# Side-chain replacements in a nanobody directed at a DUF5666 protein

The target was a DUF5666 domain-containing protein from Chloracidobacterium, possibly represented here by a single domain. Its binding site combined a few strand residues with loops bearing hydrophobic and charged side chains.

Target sequence: MLFGKKPKKSATLLEYGTVTGEVTGANELRTPEGKVYRLFENPIHLKDTEPRPLDVSARLGTTIKVAGSVGSDTIYEAKLVTS

Starting nanobody (VHH) sequence: EVQLQASGGGLVQPGGSLRLSCAASGIISNVFRESWYRQAPGKQREVVATIYDTGTAAYQDSVEGRFTISRDMAKNTVYLQMNSLKPEDTAVYFCNAVYDDDDGEQYWGQGTQVTVSS

The two are predicted to dock like this:
């Protein structure tokens, strides 16, 4: 319901972190535990932003590390960790 | 390379206020986000508030309307203004920063104790 929406400054609060896993799709990562994350470059705090998937298709089948704001099945502000 | 120094904790009665400060020093890149976390005895550390490089803030539901996160760019300092404090807010508070060029690395300050008790 629109009536239940929080003010714009009440953006979703997620912890920042890193996730390591295998690239299983163009913007998809699977952890060793079998958990799958979708990867988006989108800022979590700009909720009206059009989706911008982090394209990791060049790394398909490899293990990568991704940093960002970690939700239940999605990483926002996602970027590759290269070190 | 970046060091964060948190301060401002103390003992306060319910309904009182405290202002926490987190000063950054060292080689400082462009900030992406800065956060306050807290950890009560026997509980997992939890994020309480985050401010982004755009100035947009996000808050845990339990503190929204009572806590305000802000940043002084000139001083490289982030604040947490805590009003209407409750015993449930008792915890060690930690500041955290993430910078654009640090490959996902997080920087943590030492904790500052906040105790809300009559």
């Amino acid at each position: 319901m629109l009536f239940g929406k929080k003010p714009k400054k009440s953006a979703t609060l997620l912890e920042y972190g890193t996730v390591t896993g295998e690239v299983t799709g163009a913007n998809e990562l699977r952890t060793p535990e079998g958990k799958v994350y979708r990867l988006f470059e989108n800022p979590i705090h700009l909720k009206d932003t059009e989706p911008r998937p982090l394209d990791v298709s060049a790394r398909l089948g490899t293990t990568i590390k991704v940093a960002g704001s970690v939700g239940s099945d999605t990483i926002y502000e996602a970027k590759l960790v290269t070190s | 390379e970046v060091q964060l120094q948190a301060s401002g904790g103390g003992l306060v009665q319910p309904g009182g206020s405290l202002r926490l400060s987190c000063a950054a020093s060292g080689i400082i890149s462009n900030v992406f986000r800065e956060s306050w976390y807290r950890q009560a005895p026997g509980k997992q550390r939890e994020v309480v508030a985050t401010i982004y490089d755009t100035g947009t803030a996000a808050y845990q539901d339990s503190v929204e309307g009572r806590f305000t996160i802000s940043r002084d760019m000139a001083k490289n300092t982030v604040y947490l203004q805590m009003n209407s404090l409750k015993p449930e807010d008792t915890a060690v508070y930690f500041c955290n920063a993430v910078y654009d060029d640090d490959d996902g690395e997080q920087y943590w300050g030492q904790g500052t104790q906040v105790t809300v008790s009559s």

All structures and binding outcomes were predicted computationally rather than measured. Numbering is sequential along each chain and follows no antibody scheme.

In the starting model, the nanobody's CDR1 met target L14, Y16, S69 and E77, while CDR2 lay against A11, L13, H45 and E77. CDR3 reached target Y16 and the stretch from K79 to S83, and framework residues touched S10, L13 and E15. Each mutant was built on, and compared with, the best design so far.

## CDR2 beside target H45

Predicted engagement of the target intensified in the T56Y mutant. The CDR2 threonine had rested against target H45. Tyrosine kept that contact and also reached target A11, packing against it and hydrogen-bonding to its backbone. The longer, aromatic side chain probably covered this loop surface more fully, and T56Y was carried forward.

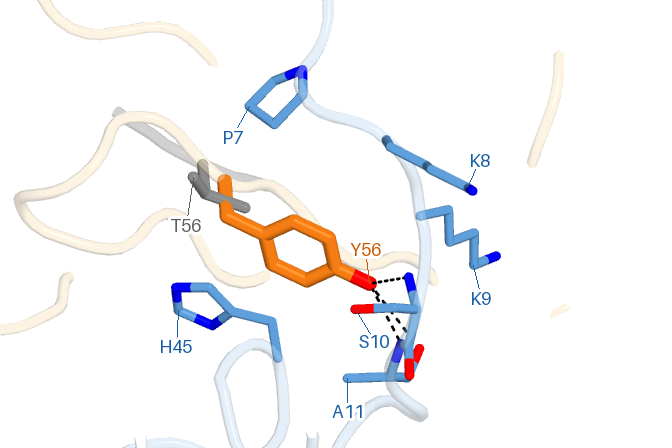
T56Y is shown with the old side chain in gray, the new one in orange and target residues, including A11 and H45, in blue. In every panel, a dashed line is a polar contact in that particular model; the text goes by what most predictions agree on, which may be fewer bonds.

## CDR3 at target K79 and Y16

When D102Y was examined, modelled binding was diminished. The backbone of binder D102 had hydrogen-bonded to target K79, whereas tyrosine only grazed K79 and L80. The bond from binder Y56 to target A11 also disappeared. A small acidic residue may have suited the lysine's surroundings better than a bulky ring, and D102 was retained.

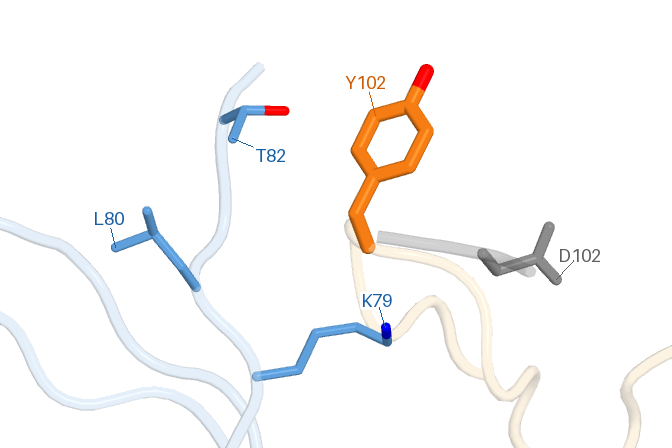
D102Y is shown near target K79, L80 and T82, with the old binder superimposed on the new pose.

Computed affinity after V98I stood below that of the best design so far. Both side chains lay against target Y16, so the added carbon found no new partner. Elsewhere, binder V47 gained a backbone hydrogen bond to target E15, but binder Y37 lost its packing on E15 and Y56 lost its hold on target A11. These shifts suggested that the extra bulk altered how the nanobody sat. Valine was kept.

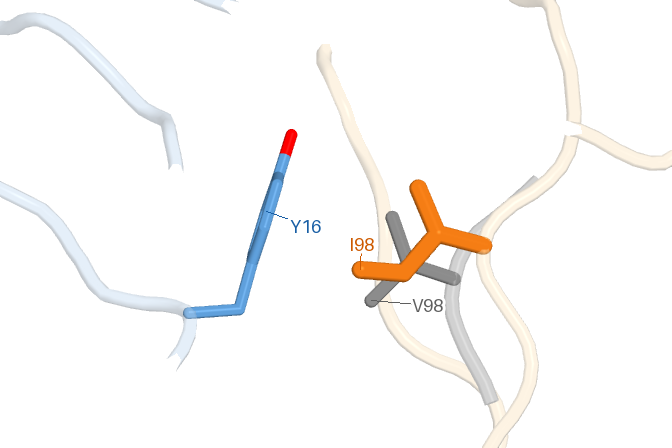
V98I is shown beside target Y16.

## CDR2 and CDR3 around target A11 to Y16

After A58F, the expected affinity was lower. The CDR2 alanine had made only marginal contact with target L13. Phenylalanine settled against target H45 instead, and binder Y56 lost its contacts with target A11. The rigid ring may have been poorly shaped for the surface near L13, and it was not adopted.

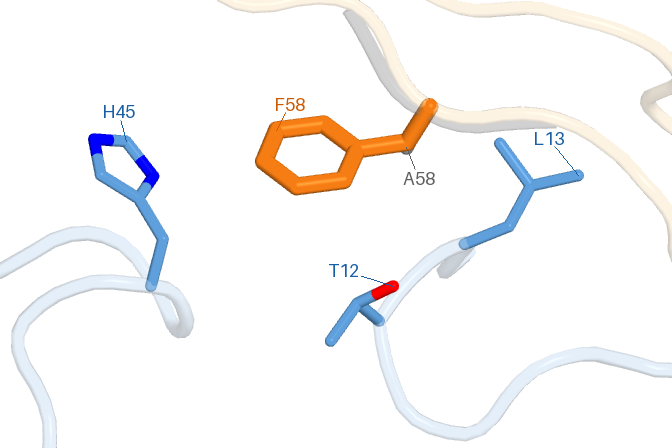
A58F is shown with target T12, L13 and H45, the old binder overlaid on the new pose.

Modelled engagement waned in the A57L mutant. Neither alanine nor leucine at this CDR2 position touched the target consistently. Although the hydrogen bond from binder Y56 to target A11 was again absent, the contacts offered no clear explanation. A57 stayed.

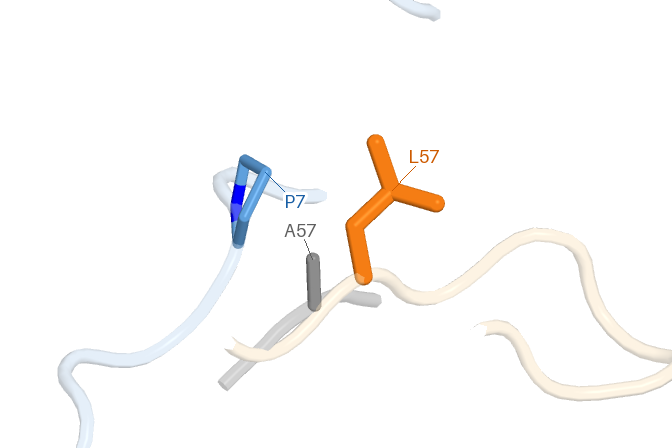
A57L is shown with target P7.

Q106W was examined next, and it greatly diminished predicted binding. The CDR3 glutamine had both packed against target Y16 and hydrogen-bonded to its backbone. With tryptophan, the complex could not be modelled reliably, so no new contacts could be assigned. Loss of the amide and added bulk beside the target strand were plausible causes, and the mutant was set aside.

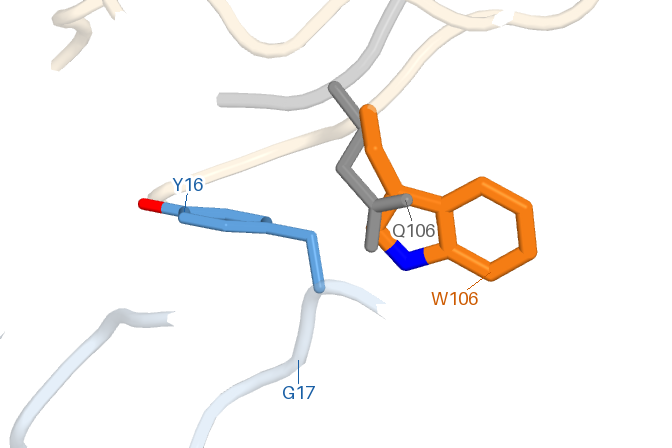
Q106W is shown near target Y16 and G17.

Computed affinity after T50W stood far below that of the best design so far. The CDR2 threonine had only brushed target L13, and the tryptophan mutant yielded no dependable binding arrangement. Sparse contact apparently did not mean that there was room for a large ring. T50 was retained.

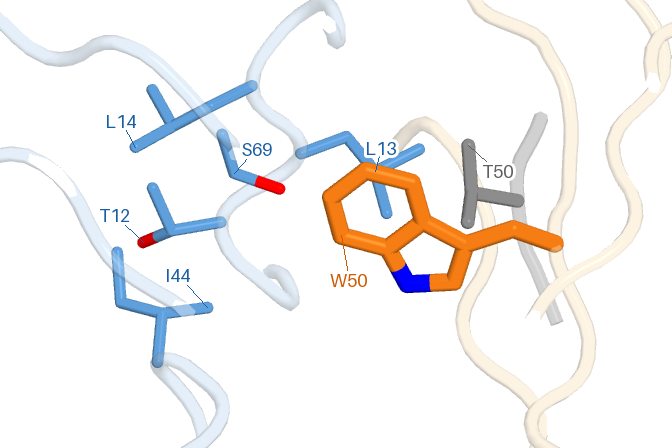
T50W is shown among target T12, L13, L14, I44 and S69.

After A58M, the predicted affinity was higher. Where alanine had scarcely reached target L13, methionine packed against A11, L13 and I44, and binder framework residue D61 gained a salt bridge to target K9. A flexible, unbranched chain probably conformed to this hydrophobic patch as phenylalanine could not. Binder Y56 lost its contacts with target A11, indicating that they were dispensable here. The design carrying T56Y+A58M became the best so far.

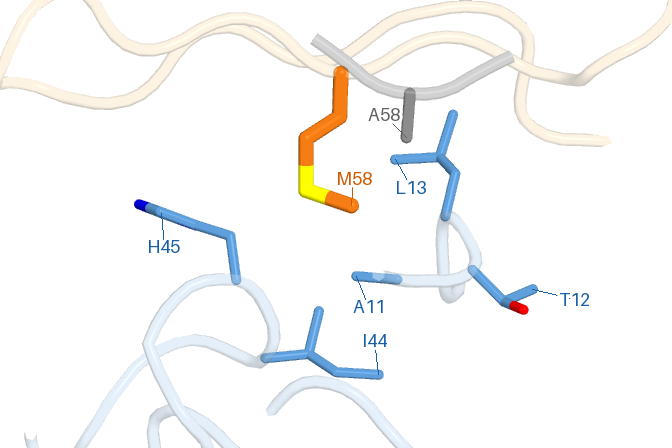
A58M is shown with target A11, T12, L13, I44 and H45.

## CDR3 along target K79 to S83

Predicted engagement persisted essentially unchanged in the D101T mutant. Aspartate had made no stable contact, whereas the threonine backbone hydrogen-bonded to target K79. Binder D100 and D102 gained salt bridges to K79, and D102 formed a main-chain hydrogen bond with target T82. Binder D103, however, lost contacts with target V81 and T82. Gains and losses appeared to cancel, and this mutant was not carried forward.

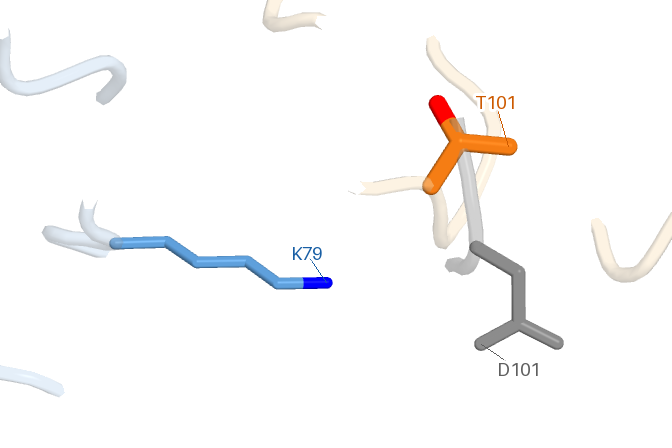
D101T is shown beside target K79.

When A57T+D100N+D101T was examined, computed binding was diminished. Position 57 in CDR2 still lacked a steady partner. Binder N100 hydrogen-bonded to target K79, as the D100 backbone had done, and T101 added a backbone bond to the same lysine. Binder Q106 lost its hydrogen bond to target Y16. That loss, or the removal of negative charge near K79, may have mattered, but no single replacement could be blamed. The combination was dropped.

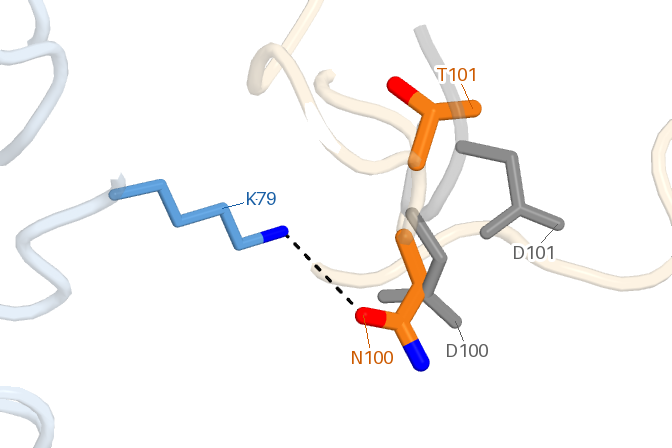
The D100N and D101T replacements are shown with target K79.

## The CDR loops across target H45, E77 and Y16

Expected affinity after Y56W fell far below that of the best design so far. Tryptophan lay against target H45 just as tyrosine had, yet binder D103 in CDR3 lost hydrogen bonds to target T82 and S83. The larger ring may have shifted the nanobody enough to disturb another loop. Y56 was kept.

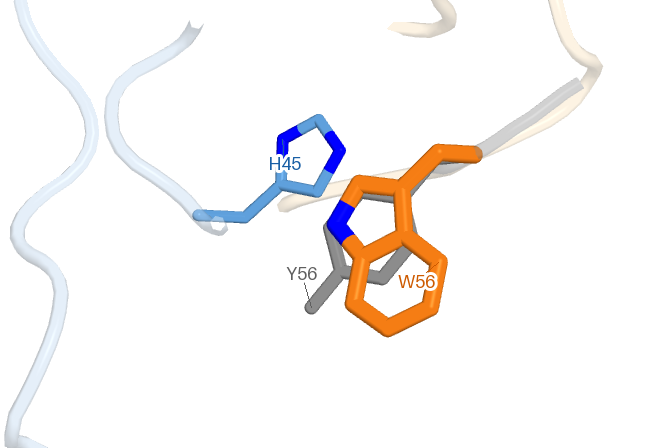
Y56W is shown beside target H45.

After R33L, the predicted affinity was about the same. The CDR1 arginine had hydrogen-bonded to target S69 and the L14 backbone, formed a salt bridge with E77 and leaned on Y16. Leucine preserved only the Y16 contact. The polar bonds may have done little more than repay the cost of removing water from a charged group. With no gain evident, R33 remained.

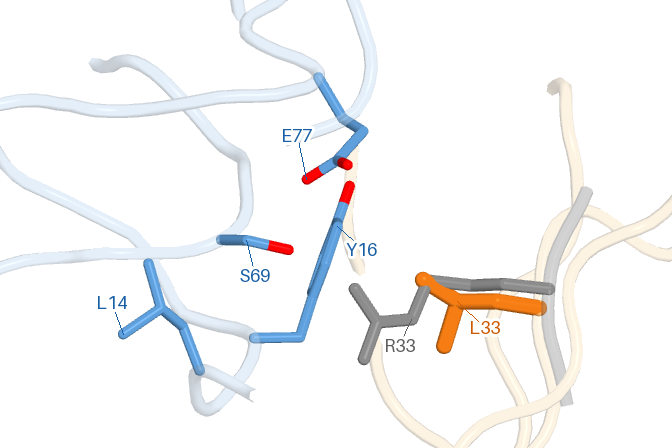
R33L is shown among target L14, Y16, S69 and E77.

Modelled engagement intensified in the I28T+F32L+D101T mutant. In CDR1, position 28 had no lasting target contact before or after, and leucine gave up the contact that F32 had made with target E77. CDR3 rearranged as it had with D101T alone: binder T101 bonded through its backbone to target K79, D100 and D102 formed salt bridges with that lysine, and D102 took over from D103 at target T82.

Because D101T alone had been neutral, the benefit presumably involved one or both CDR1 replacements, possibly together with T101, although the contacts did not show how. All three were carried forward.

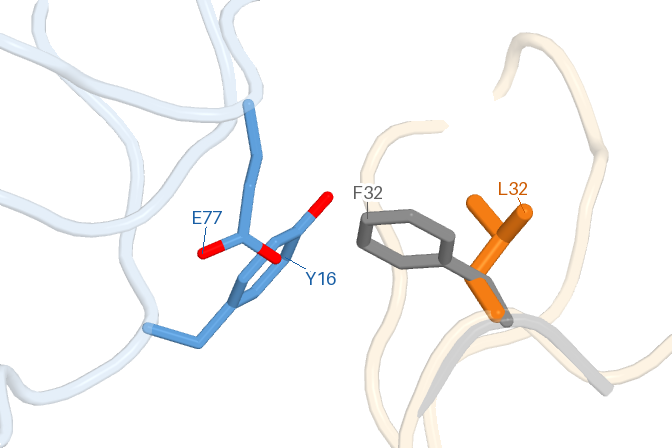
The F32L replacement is shown with target Y16 and E77.

T50S+Y56L+D103S was then examined, and predicted binding was sharply diminished. Each replaced position kept its contact: binder S50 skimmed target L13, L56 rested on H45, and the S103 backbone bonded to S83. The losses lay elsewhere, as binder R33 ceased packing against target Y16, and binder Y52 against P43 and H45. Smaller CDR2 side chains may have given Y52 less support, but the three effects could not be separated. None was kept.

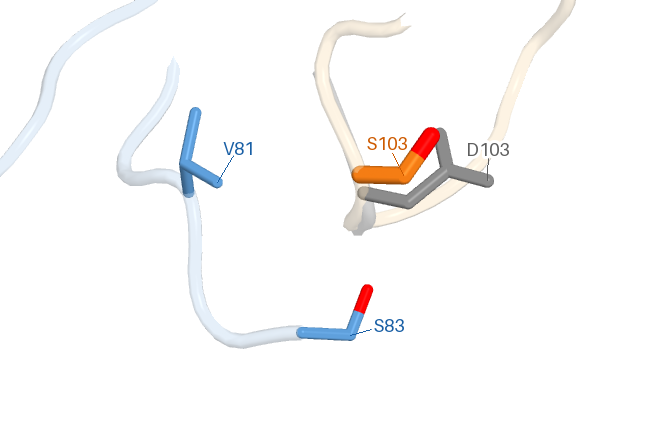
The D103S replacement is shown with target V81 and S83.

Computed affinity after Q106Y stood far below that of the best design so far. Tyrosine still packed against target Y16 but lacked glutamine's hydrogen bond to its backbone. Binder D102 also lost its salt bridge to target K79 and its main-chain pairing with T82 and S83. Together with Q106W, this suggested that the slender amide helped hold CDR3 in place. Glutamine was retained.

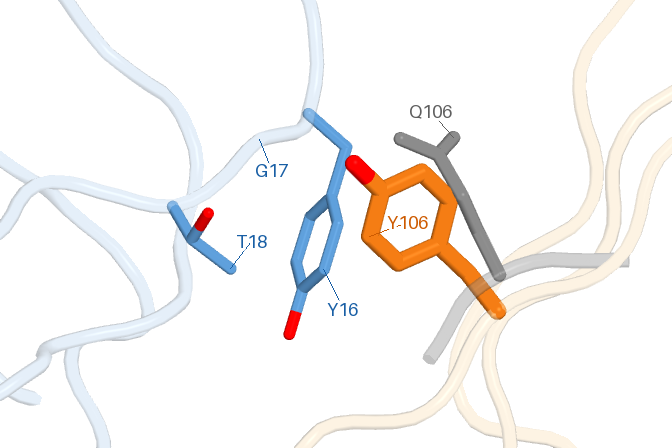
Q106Y is shown near target Y16, G17 and T18.

After Y56D, the expected affinity was lower. Aspartate maintained tyrosine's contact with target H45 and even added a hydrogen bond to it. That bond probably did not make up for the lost aromatic surface and the cost of partly burying a charge, and tyrosine stayed.

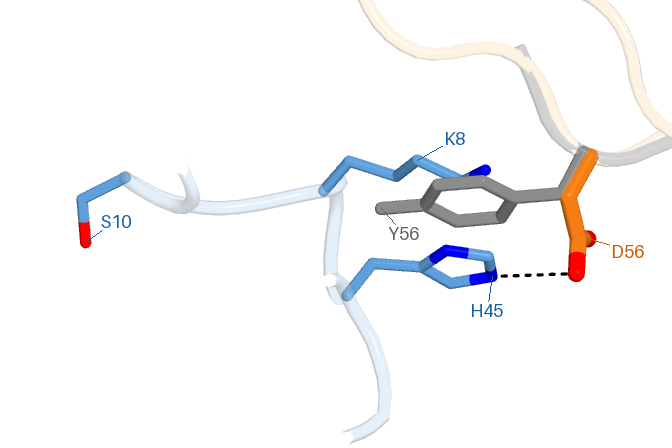
Y56D is shown with target K8, S10 and H45.

## The interface as a whole

The best design overall carried I28T+F32L+T56Y+A58M+D101T. Its predicted binding was far better than that of the starting nanobody, and its interface was modelled with confidence.

Final nanobody sequence: EVQLQASGGGLVQPGGSLRLSCAASGITSNVLRESWYRQAPGKQREVVATIYDTGYAMYQDSVEGRFTISRDMAKNTVYLQMNSLKPEDTAVYFCNAVYDTDDGEQYWGQGTQVTVSS

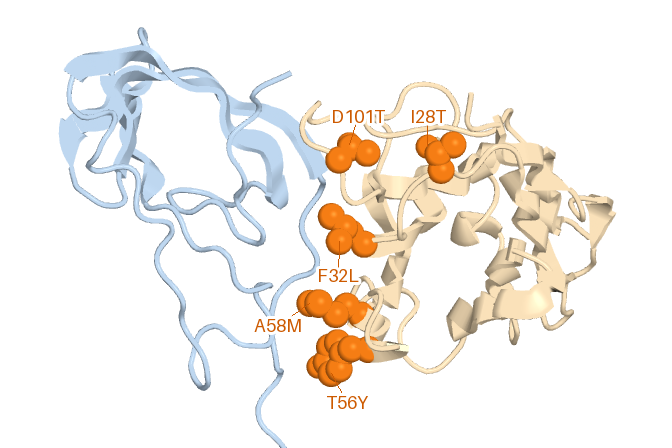
The final complex is shown with the target in pale blue, the binder in pale orange and side chains that differ from the start as orange spheres.

The predictions favored a CDR2 fitted closely to target A11, L13, I44 and H45. Binder position 58 did best with flexible, hydrophobic methionine, and position 56 with tyrosine rather than threonine, aspartate or tryptophan, while Y52 covered target P43, H45 and E77. At target Y16, they favored compact valine at binder position 98 and, strongly, glutamine at 106 with its bond to the target backbone. Position 33 accepted arginine or leucine, both of which touched Y16.

Along target K79 to S83, the favored design paired acidic binder D100 and D102 with the lysine and made backbone hydrogen bonds from positions 101 to 103. Framework Y37, V47 and D61 added contacts but were never varied. Above all, the predictions disfavored ill-fitting bulk: tryptophan at binder positions 50, 56 or 106, tyrosine at 102 or 106, phenylalanine at 58 and leucine at 57.